# Substitutions in a minibinder against archaeal RNA polymerase subunit H

The target is DNA-directed RNA polymerase subunit H from Archaea.

Target sequence: MSKQPEHNLVPKHEVLSEEESKKFFESTGLSPDQLPKINSNDAAIKAQKAEAGRVVKITRKSDVDGKSELVYYRVVPE

Starting binder sequence: SSEEEKAALLKIAKALLANPDKPKEALEKLLKEVEEGGDDGGDDSSSRAIKKLYPRVLKQLDEIQKKNGKDSKGVDNKPKIIVALQKVLDDLES

Here is the predicted structure of the unmutated complex.
């Protein structure tokens, strides 16, 4: 088997729990309408079977210094 | 154009995320560095893009912080900064 571990060049997609998603919106004051969307069928999160309303945290390492992490947030639409 | 603006947003993002509790100070420091330095390997277009984009990032961040209220202080401020940056990026791509 020639399995390879996940590389740092591939953005990590972390589907937050229901509680974490609720806390994200409460702490930021954002509503789901204000976030960019990501479909639950998206190849990056399909295996995680995300329900509508879940926040997806996307982490990417910066190419500039190789140390900084850049985080993006999207929400699974209703 | 678009490439230059994305590079500028990355620099703005790094400055803000390095000091998430004091975003105006972080951006002022970045602006000083790009205006006074000018030796970032020919980053003149990036400096112009930063000056164009940083007020838009601050405006988005202010609107998010205003809606969130100050009673929510004590949580990580980085998500608000990230969403503000995403909103500016979305505007550039539309």
């Amino acid at each position: 088997m020639s399995k390879q571990p996940e590389h740092n060049l591939v953005p990590k997609h972390e589907v937050l729990s229901e509680e974490e998603s609720k806390k994200f919106f409460e702490s930021t004051g954002l509503s789901p309408d204000q976030l960019p969307k990501i479909n639950s069928n998206d190849a990056a999160i399909k295996a995680q079977k995300a329900e509508a309303g879940r926040v997806v945290k996307i982490t990417r390492k910066s190419d500039v210094d190789g140390k900084s992490e850049l985080v993006y947030y999207r929400v699974v639409p209703e | 154009s678009s490439e230059e603006e994305k590079a500028a947003l990355l620099k703005i993002a790094k400055a803000l995320l390095a000091n998430p509790d004091k975003p105006k100070e972080a951006l002022e420091k970045l602006l000083k560095e790009v205006e006074e330095g000018g030796d970032d390997g020919g980053d003149d277009s990036s400096s112009r893009a930063i000056k164009k984009l940083y007020p838009r990032v601050l405006k988005q961040l202010d609107e998010i912080q205003k809606k969130n209220g100050k009673d929510s202080k004590g949580v990580d401020n980085k998500p608000k900064i990230i969403v503000a940056l995403q909103k500016v990026l979305d505007d550039l791509e539309s």

All structures and binding effects described here were predicted by computation, and none was measured in a laboratory.

## Pro79Leu

The Pro79Leu variant scored below the starting design. In binder helix 4, Pro79 had rested against the target's Phe24, Thr28 and Tyr73. With leucine, no reliable binding pose emerged, suggesting that this largely aromatic patch suited a compact ring better than a longer, branched side chain.

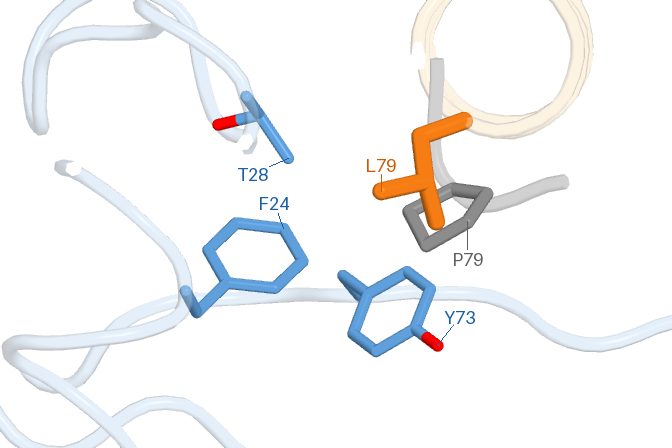
Binder substitution Pro79Leu beside target Phe24, Thr28 and Tyr73, with the old side chain gray, the new one orange and target residues blue. The close-ups each come from a single predicted structure, whose polar contacts are dashed; the text goes by what most predictions agree on, which may be fewer bonds.

## Gln86Arg

Gln86Arg also fell below the starting design. Gln86, in helix 4, had lain against target Pro36 and Tyr72 and hydrogen-bonded to the backbone of Tyr73. Arginine left the pose uncertain, perhaps because a longer, charged side chain could not reproduce that fit.

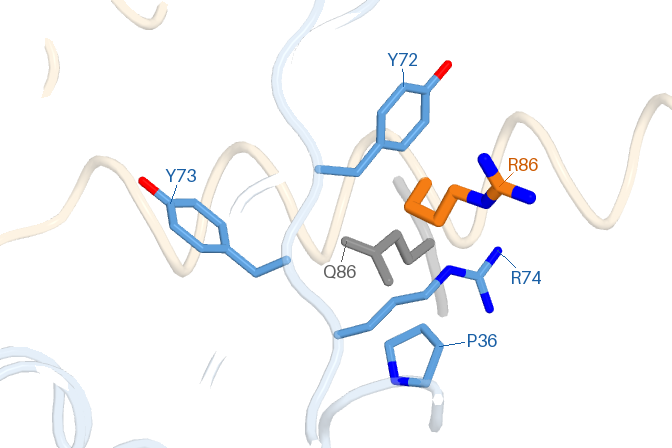
Gln86Arg with target Pro36, Tyr72, Tyr73 and Arg74.

## Leu10Lys + Pro79Ala

Together, Leu10Lys + Pro79Ala scored below the starting design. The pair replaced both a helix 1 leucine that touched target Val64 and Leu70 and the proline beside target Phe24 and Tyr73. The complex could not be modelled with confidence, and either change might have been responsible.

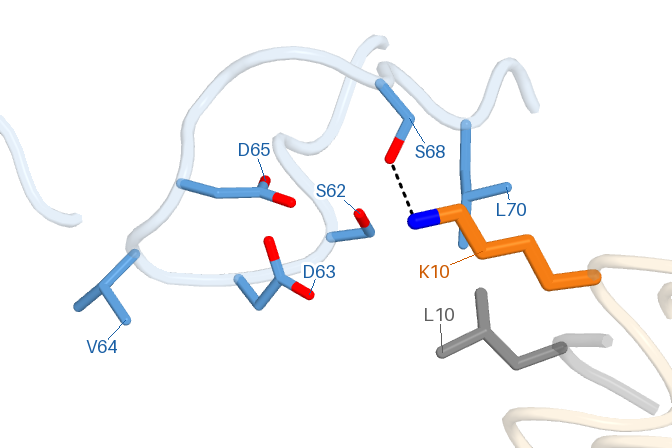
Leu10Lys with target Ser62, Asp63, Val64, Asp65, Ser68 and Leu70.

## Leu17Tyr

Leu17Tyr scored about level with the starting design and was not kept. Neither side chain at this helix 1 position made a lasting contact with the target.

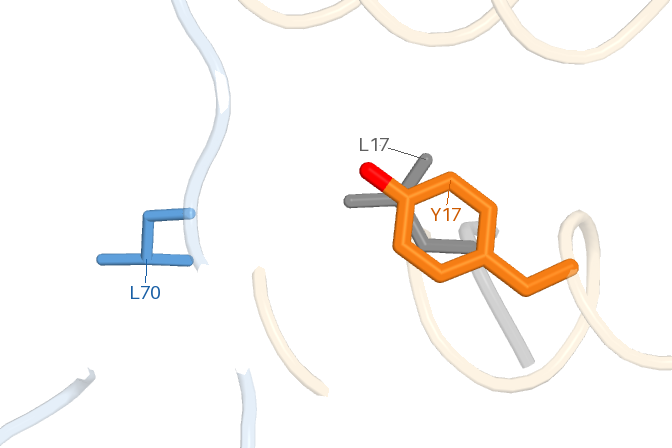
Leu17Tyr with target Leu70.

## Pro79Tyr

With Pro79Tyr, the design scored below the start. Although an aromatic ring might seem a natural partner for target Phe24 and Tyr73, no dependable pose was found. All three replacements of binder Pro79 had now fared this way (alanine as part of a pair), so proline's shape or its constraint on the backbone may have mattered.

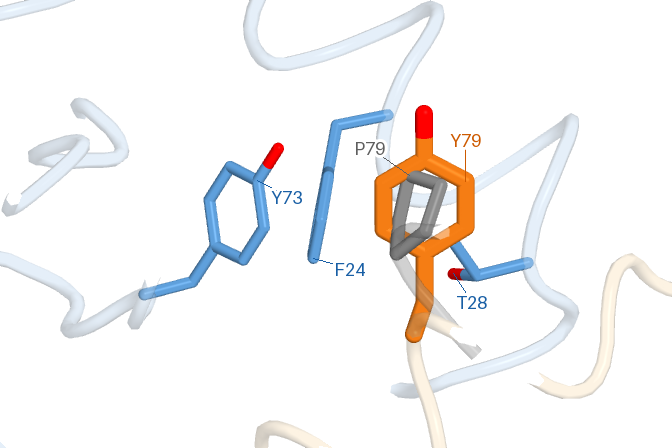
Pro79Tyr with target Phe24, Thr28 and Tyr73.

## Gln86Arg + Lys87Leu

Gln86Arg + Lys87Leu came in below the starting design. Besides replacing the glutamine, it removed binder Lys87's hydrogen bond to the backbone of target Gln34, a bond that leucine's side chain cannot make. The pose was again uncertain, but Gln86Arg had done that alone, so leucine's effect remained unknown.

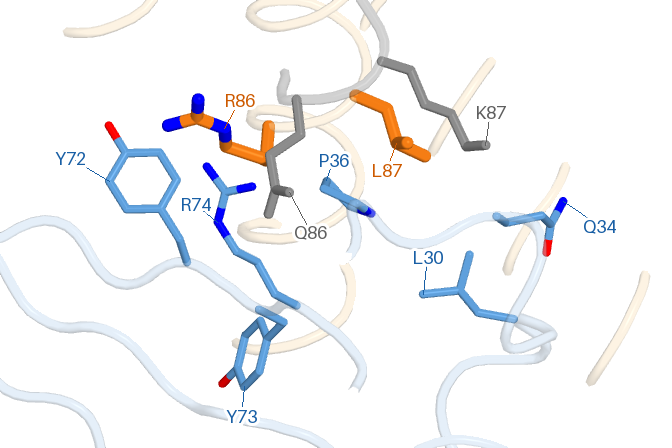
Gln86Arg + Lys87Leu with target Leu30, Gln34, Pro36, Tyr72, Tyr73 and Arg74.

## Val83Ile + Lys87Arg

Val83Ile + Lys87Arg scored above the starting design and became the running best. Both helix 4 positions kept their roles: Ile83 sat against target Leu30 and Leu35, and Arg87 bonded to the backbone of target Gln34. Isoleucine's extra carbon may have filled the hydrophobic patch better, though neither substitution was tested alone.

Nearby, the backbone of binder Ile64 gained a hydrogen bond to target Gln34, binder Lys80 shifted its packing from target Thr28 to Leu30, and binder Asn68 lost its bond to the backbone of target Gly29.

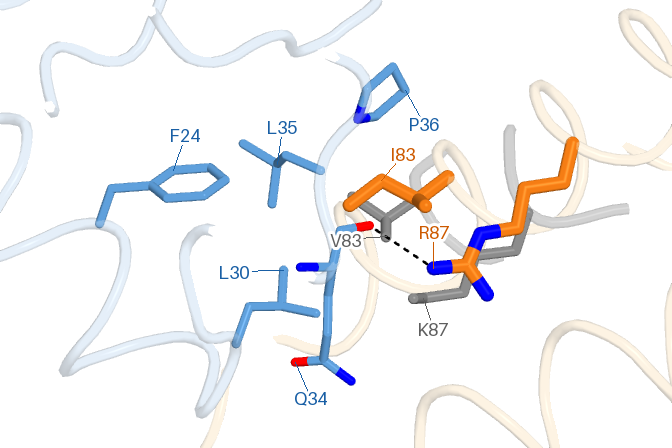
Val83Ile + Lys87Arg with target Phe24, Leu30, Gln34, Leu35 and Pro36.

## Lys80Tyr + Leu89Glu

Adding Lys80Tyr + Leu89Glu lifted the score above the running best, and both were carried forward. In helix 4, Tyr80 preserved lysine's hydrogen bond to the backbone of target Thr28 and its contact with Leu30, while also packing against Thr28. Binder Leu89 had only grazed target Tyr72, whereas Glu89 hydrogen-bonded to it and formed a salt bridge with target Arg60.

Either the broader ring or the complementary charge could have helped. Other contacts shifted too: binder Asn68 regained its bond, Ile64 lost its own, Pro79 drew away from target Phe24, and Ile83 traded target Leu30 for Pro36.

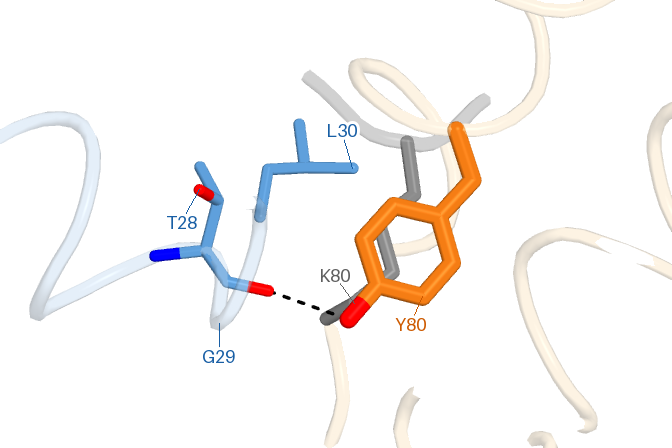
Lys80Tyr with target Thr28, Gly29 and Leu30.

## Leu10Glu

Leu10Glu scored above the running best and took its place. The helix 1 glutamate retained leucine's contacts with target Val64 and Leu70, reached Ser62 and Asp63 as well, and hydrogen-bonded to the Asp63 backbone. Its methylene groups apparently supplied enough packing while its tip engaged the polar loop, outweighing any repulsion from Asp63's negative charge.

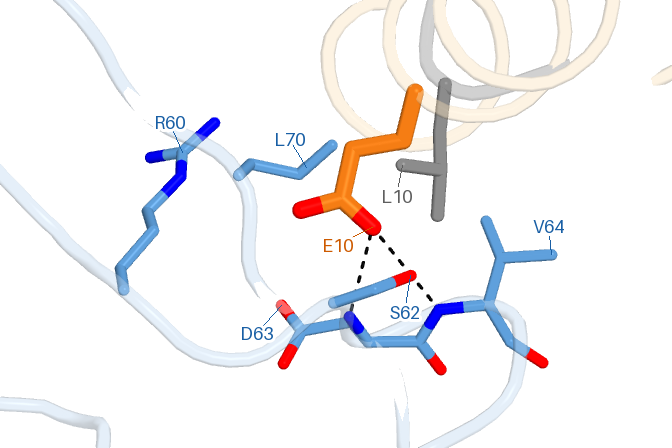
Leu10Glu with target Arg60, Ser62, Asp63, Val64 and Leu70.

## Lys6Arg

The score hardly moved with Lys6Arg, so the running best stood. This helix 1 substitution preserved the charge, and neither residue consistently reached the target.

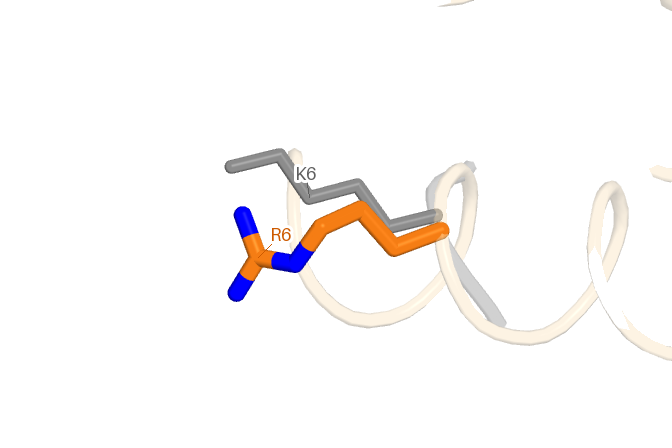
Lys6Arg, with no target residue close enough to draw.

## Lys52Arg + Gln86Asn

Lys52Arg + Gln86Asn scored below the running best. Binder position 52, in helix 3, stayed clear of the target before and after. Asn86 kept the bond to the target Tyr73 backbone and the contact with Tyr72, but no longer reached Pro36. Binder Ile82 also lost touch with target Tyr72, while Ile83 and Glu89 gained contacts. The shorter amide was the likelier cause, although the pairing left this unproven.

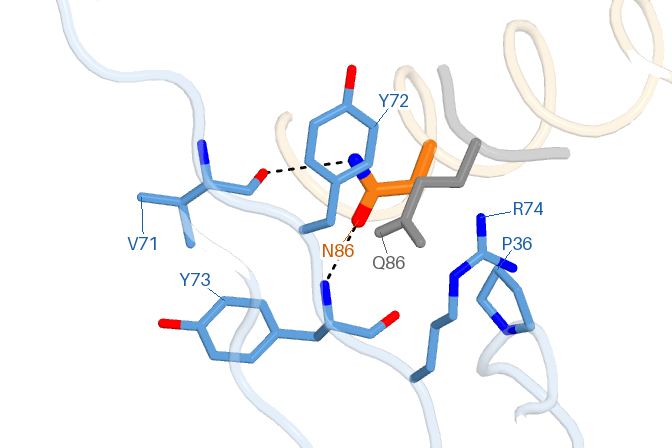
Gln86Asn with target Pro36, Val71, Tyr72, Tyr73 and Arg74.

## Ile64Val + Glu89Asp

Ile64Val + Glu89Asp dropped far below the running best, with no trustworthy pose. Each substitution shortened a side chain by one carbon. Binder Ile64, in helix 3, had only brushed target Leu30 and Gln34, and Glu89 by then barely reached target Arg60. Such light contacts did not explain so large a fall.

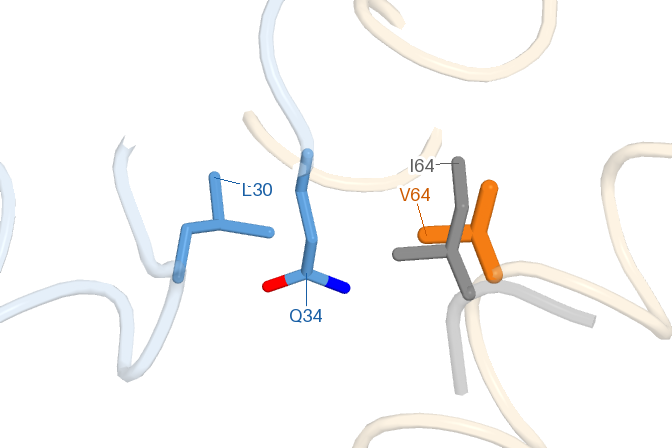
Binder Ile64Val with target Leu30 and Gln34.

## Lys70Leu

Lys70Leu left the score essentially unchanged and was not adopted. This binder loop position had no persistent target contact with either side chain. Binder Lys67 stopped touching target Gln34, at no evident cost.

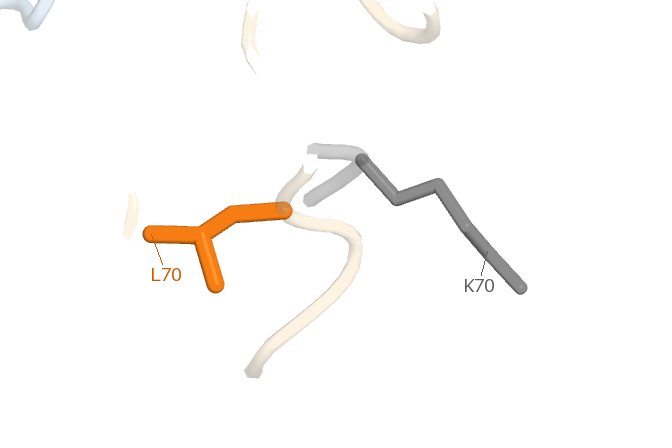
Binder Lys70Leu, with no target residue near enough to show.

## Asn68Arg

Asn68Arg scored above the running best and was retained. In a binder loop, Asn68 had hydrogen-bonded to target Gln34 and the Gly29 backbone. Arginine instead lay along target Gly29 and Leu30 and bonded to the backbone of Thr28, combining a long packing surface with a hydrogen-bond donor.

The binder also gained backbone hydrogen bonds from Gly69 to target Gly29 and from Ile64 to target Gln34, and Pro79 returned to target Phe24. These gains seemingly outweighed the loss of binder Lys67's contacts with target Asp33 and Gln34, and of Tyr80's bond to target Thr28.

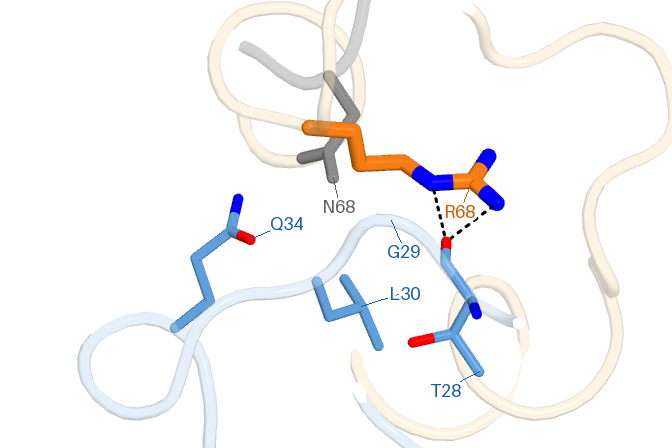
Asn68Arg with target Thr28, Gly29, Leu30 and Gln34.

## Lys22Arg

Lys22Arg scored on a par with the running best and was set aside. Neither residue in this binder loop held a contact with the target. A salt bridge between binder Asp90 and target Arg74 disappeared without a clear penalty.

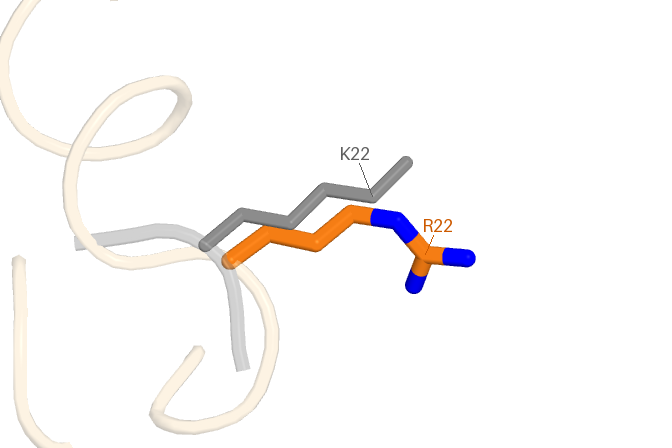
Lys22Arg, with no target residue within drawing range.

## Asp76Asn + Gln86Asn

The Asp76Asn + Gln86Asn variant ended up below the running best. Binder loop residue Asp76 had shared a backbone-to-backbone hydrogen bond with target Ser27, whereas Asn76 only skimmed Ser27 and Thr28. Asn86 bonded to the backbones of target Val71 and Tyr73 but again lost Pro36.

Binder Glu89 renewed its bonds to target Arg60 and Tyr72, while binder Lys6 came near the like charge of Arg60. Both Asn86 variants pointed to a need for glutamine's reach, though neither isolated it.

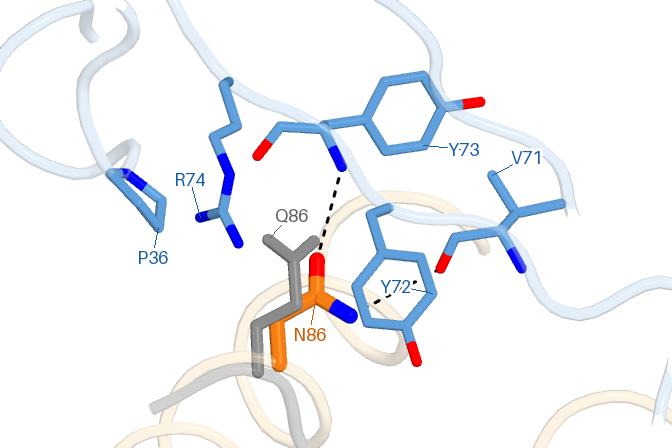
Gln86Asn alongside target Pro36, Val71, Tyr72, Tyr73 and Arg74.

## The final design

The best design carried Leu10Glu + Asn68Arg + Lys80Tyr + Val83Ile + Lys87Arg + Leu89Glu. It scored far above the start and had a confidently predicted interface.

Final binder sequence: SSEEEKAALEKIAKALLANPDKPKEALEKLLKEVEEGGDDGGDDSSSRAIKKLYPRVLKQLDEIQKKRGKDSKGVDNKPYIIIALQRVEDDLES

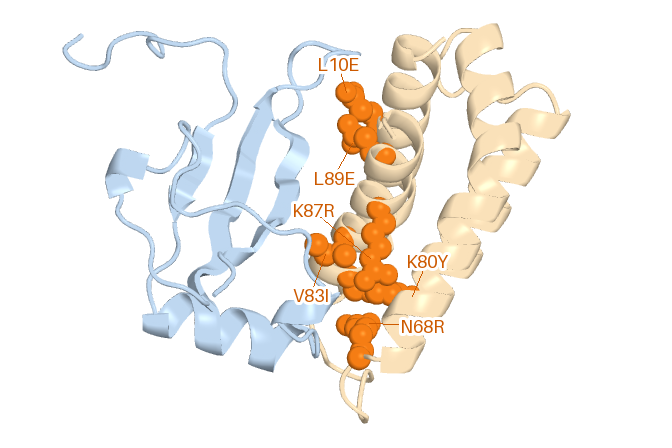
The final complex, with the target pale blue, the binder pale orange and side chains that differ from the start as orange spheres.

## What the target wants from a binder

The predictions favor a hydrophobic face on binder helix 4: proline at 79 against target Phe24, Thr28 and Tyr73, isoleucine at 82 against Val71 and Tyr73, and isoleucine at 83 against Leu35, Pro36 and Tyr73. Next to these, they favor side chains that reach the target's backbone, namely Gln86 to Tyr73, Arg87 to Gln34 and the loop residue Arg68 to Thr28. The binder's own backbone at 64, 69 and 76 added bonds to target Gln34, Gly29 and Ser27.

In helix 1, the models favor glutamate at 10, bonding to target Ser62 and Asp63 while packing against Val64 and Leu70. The binder's Lys14 and Asp90 paired with target Asp65 and Arg74, although the latter bridge appeared dispensable. Binder Tyr80 and Glu89 helped as a pair, but neither was a main contact in the final model.

The predictions argue against replacing Pro79, changing the length of Gln86, or shortening Ile64 and Glu89 together. Substitutions at binder positions 6, 17, 22 and 70, which lacked stable target contacts, made little predicted difference.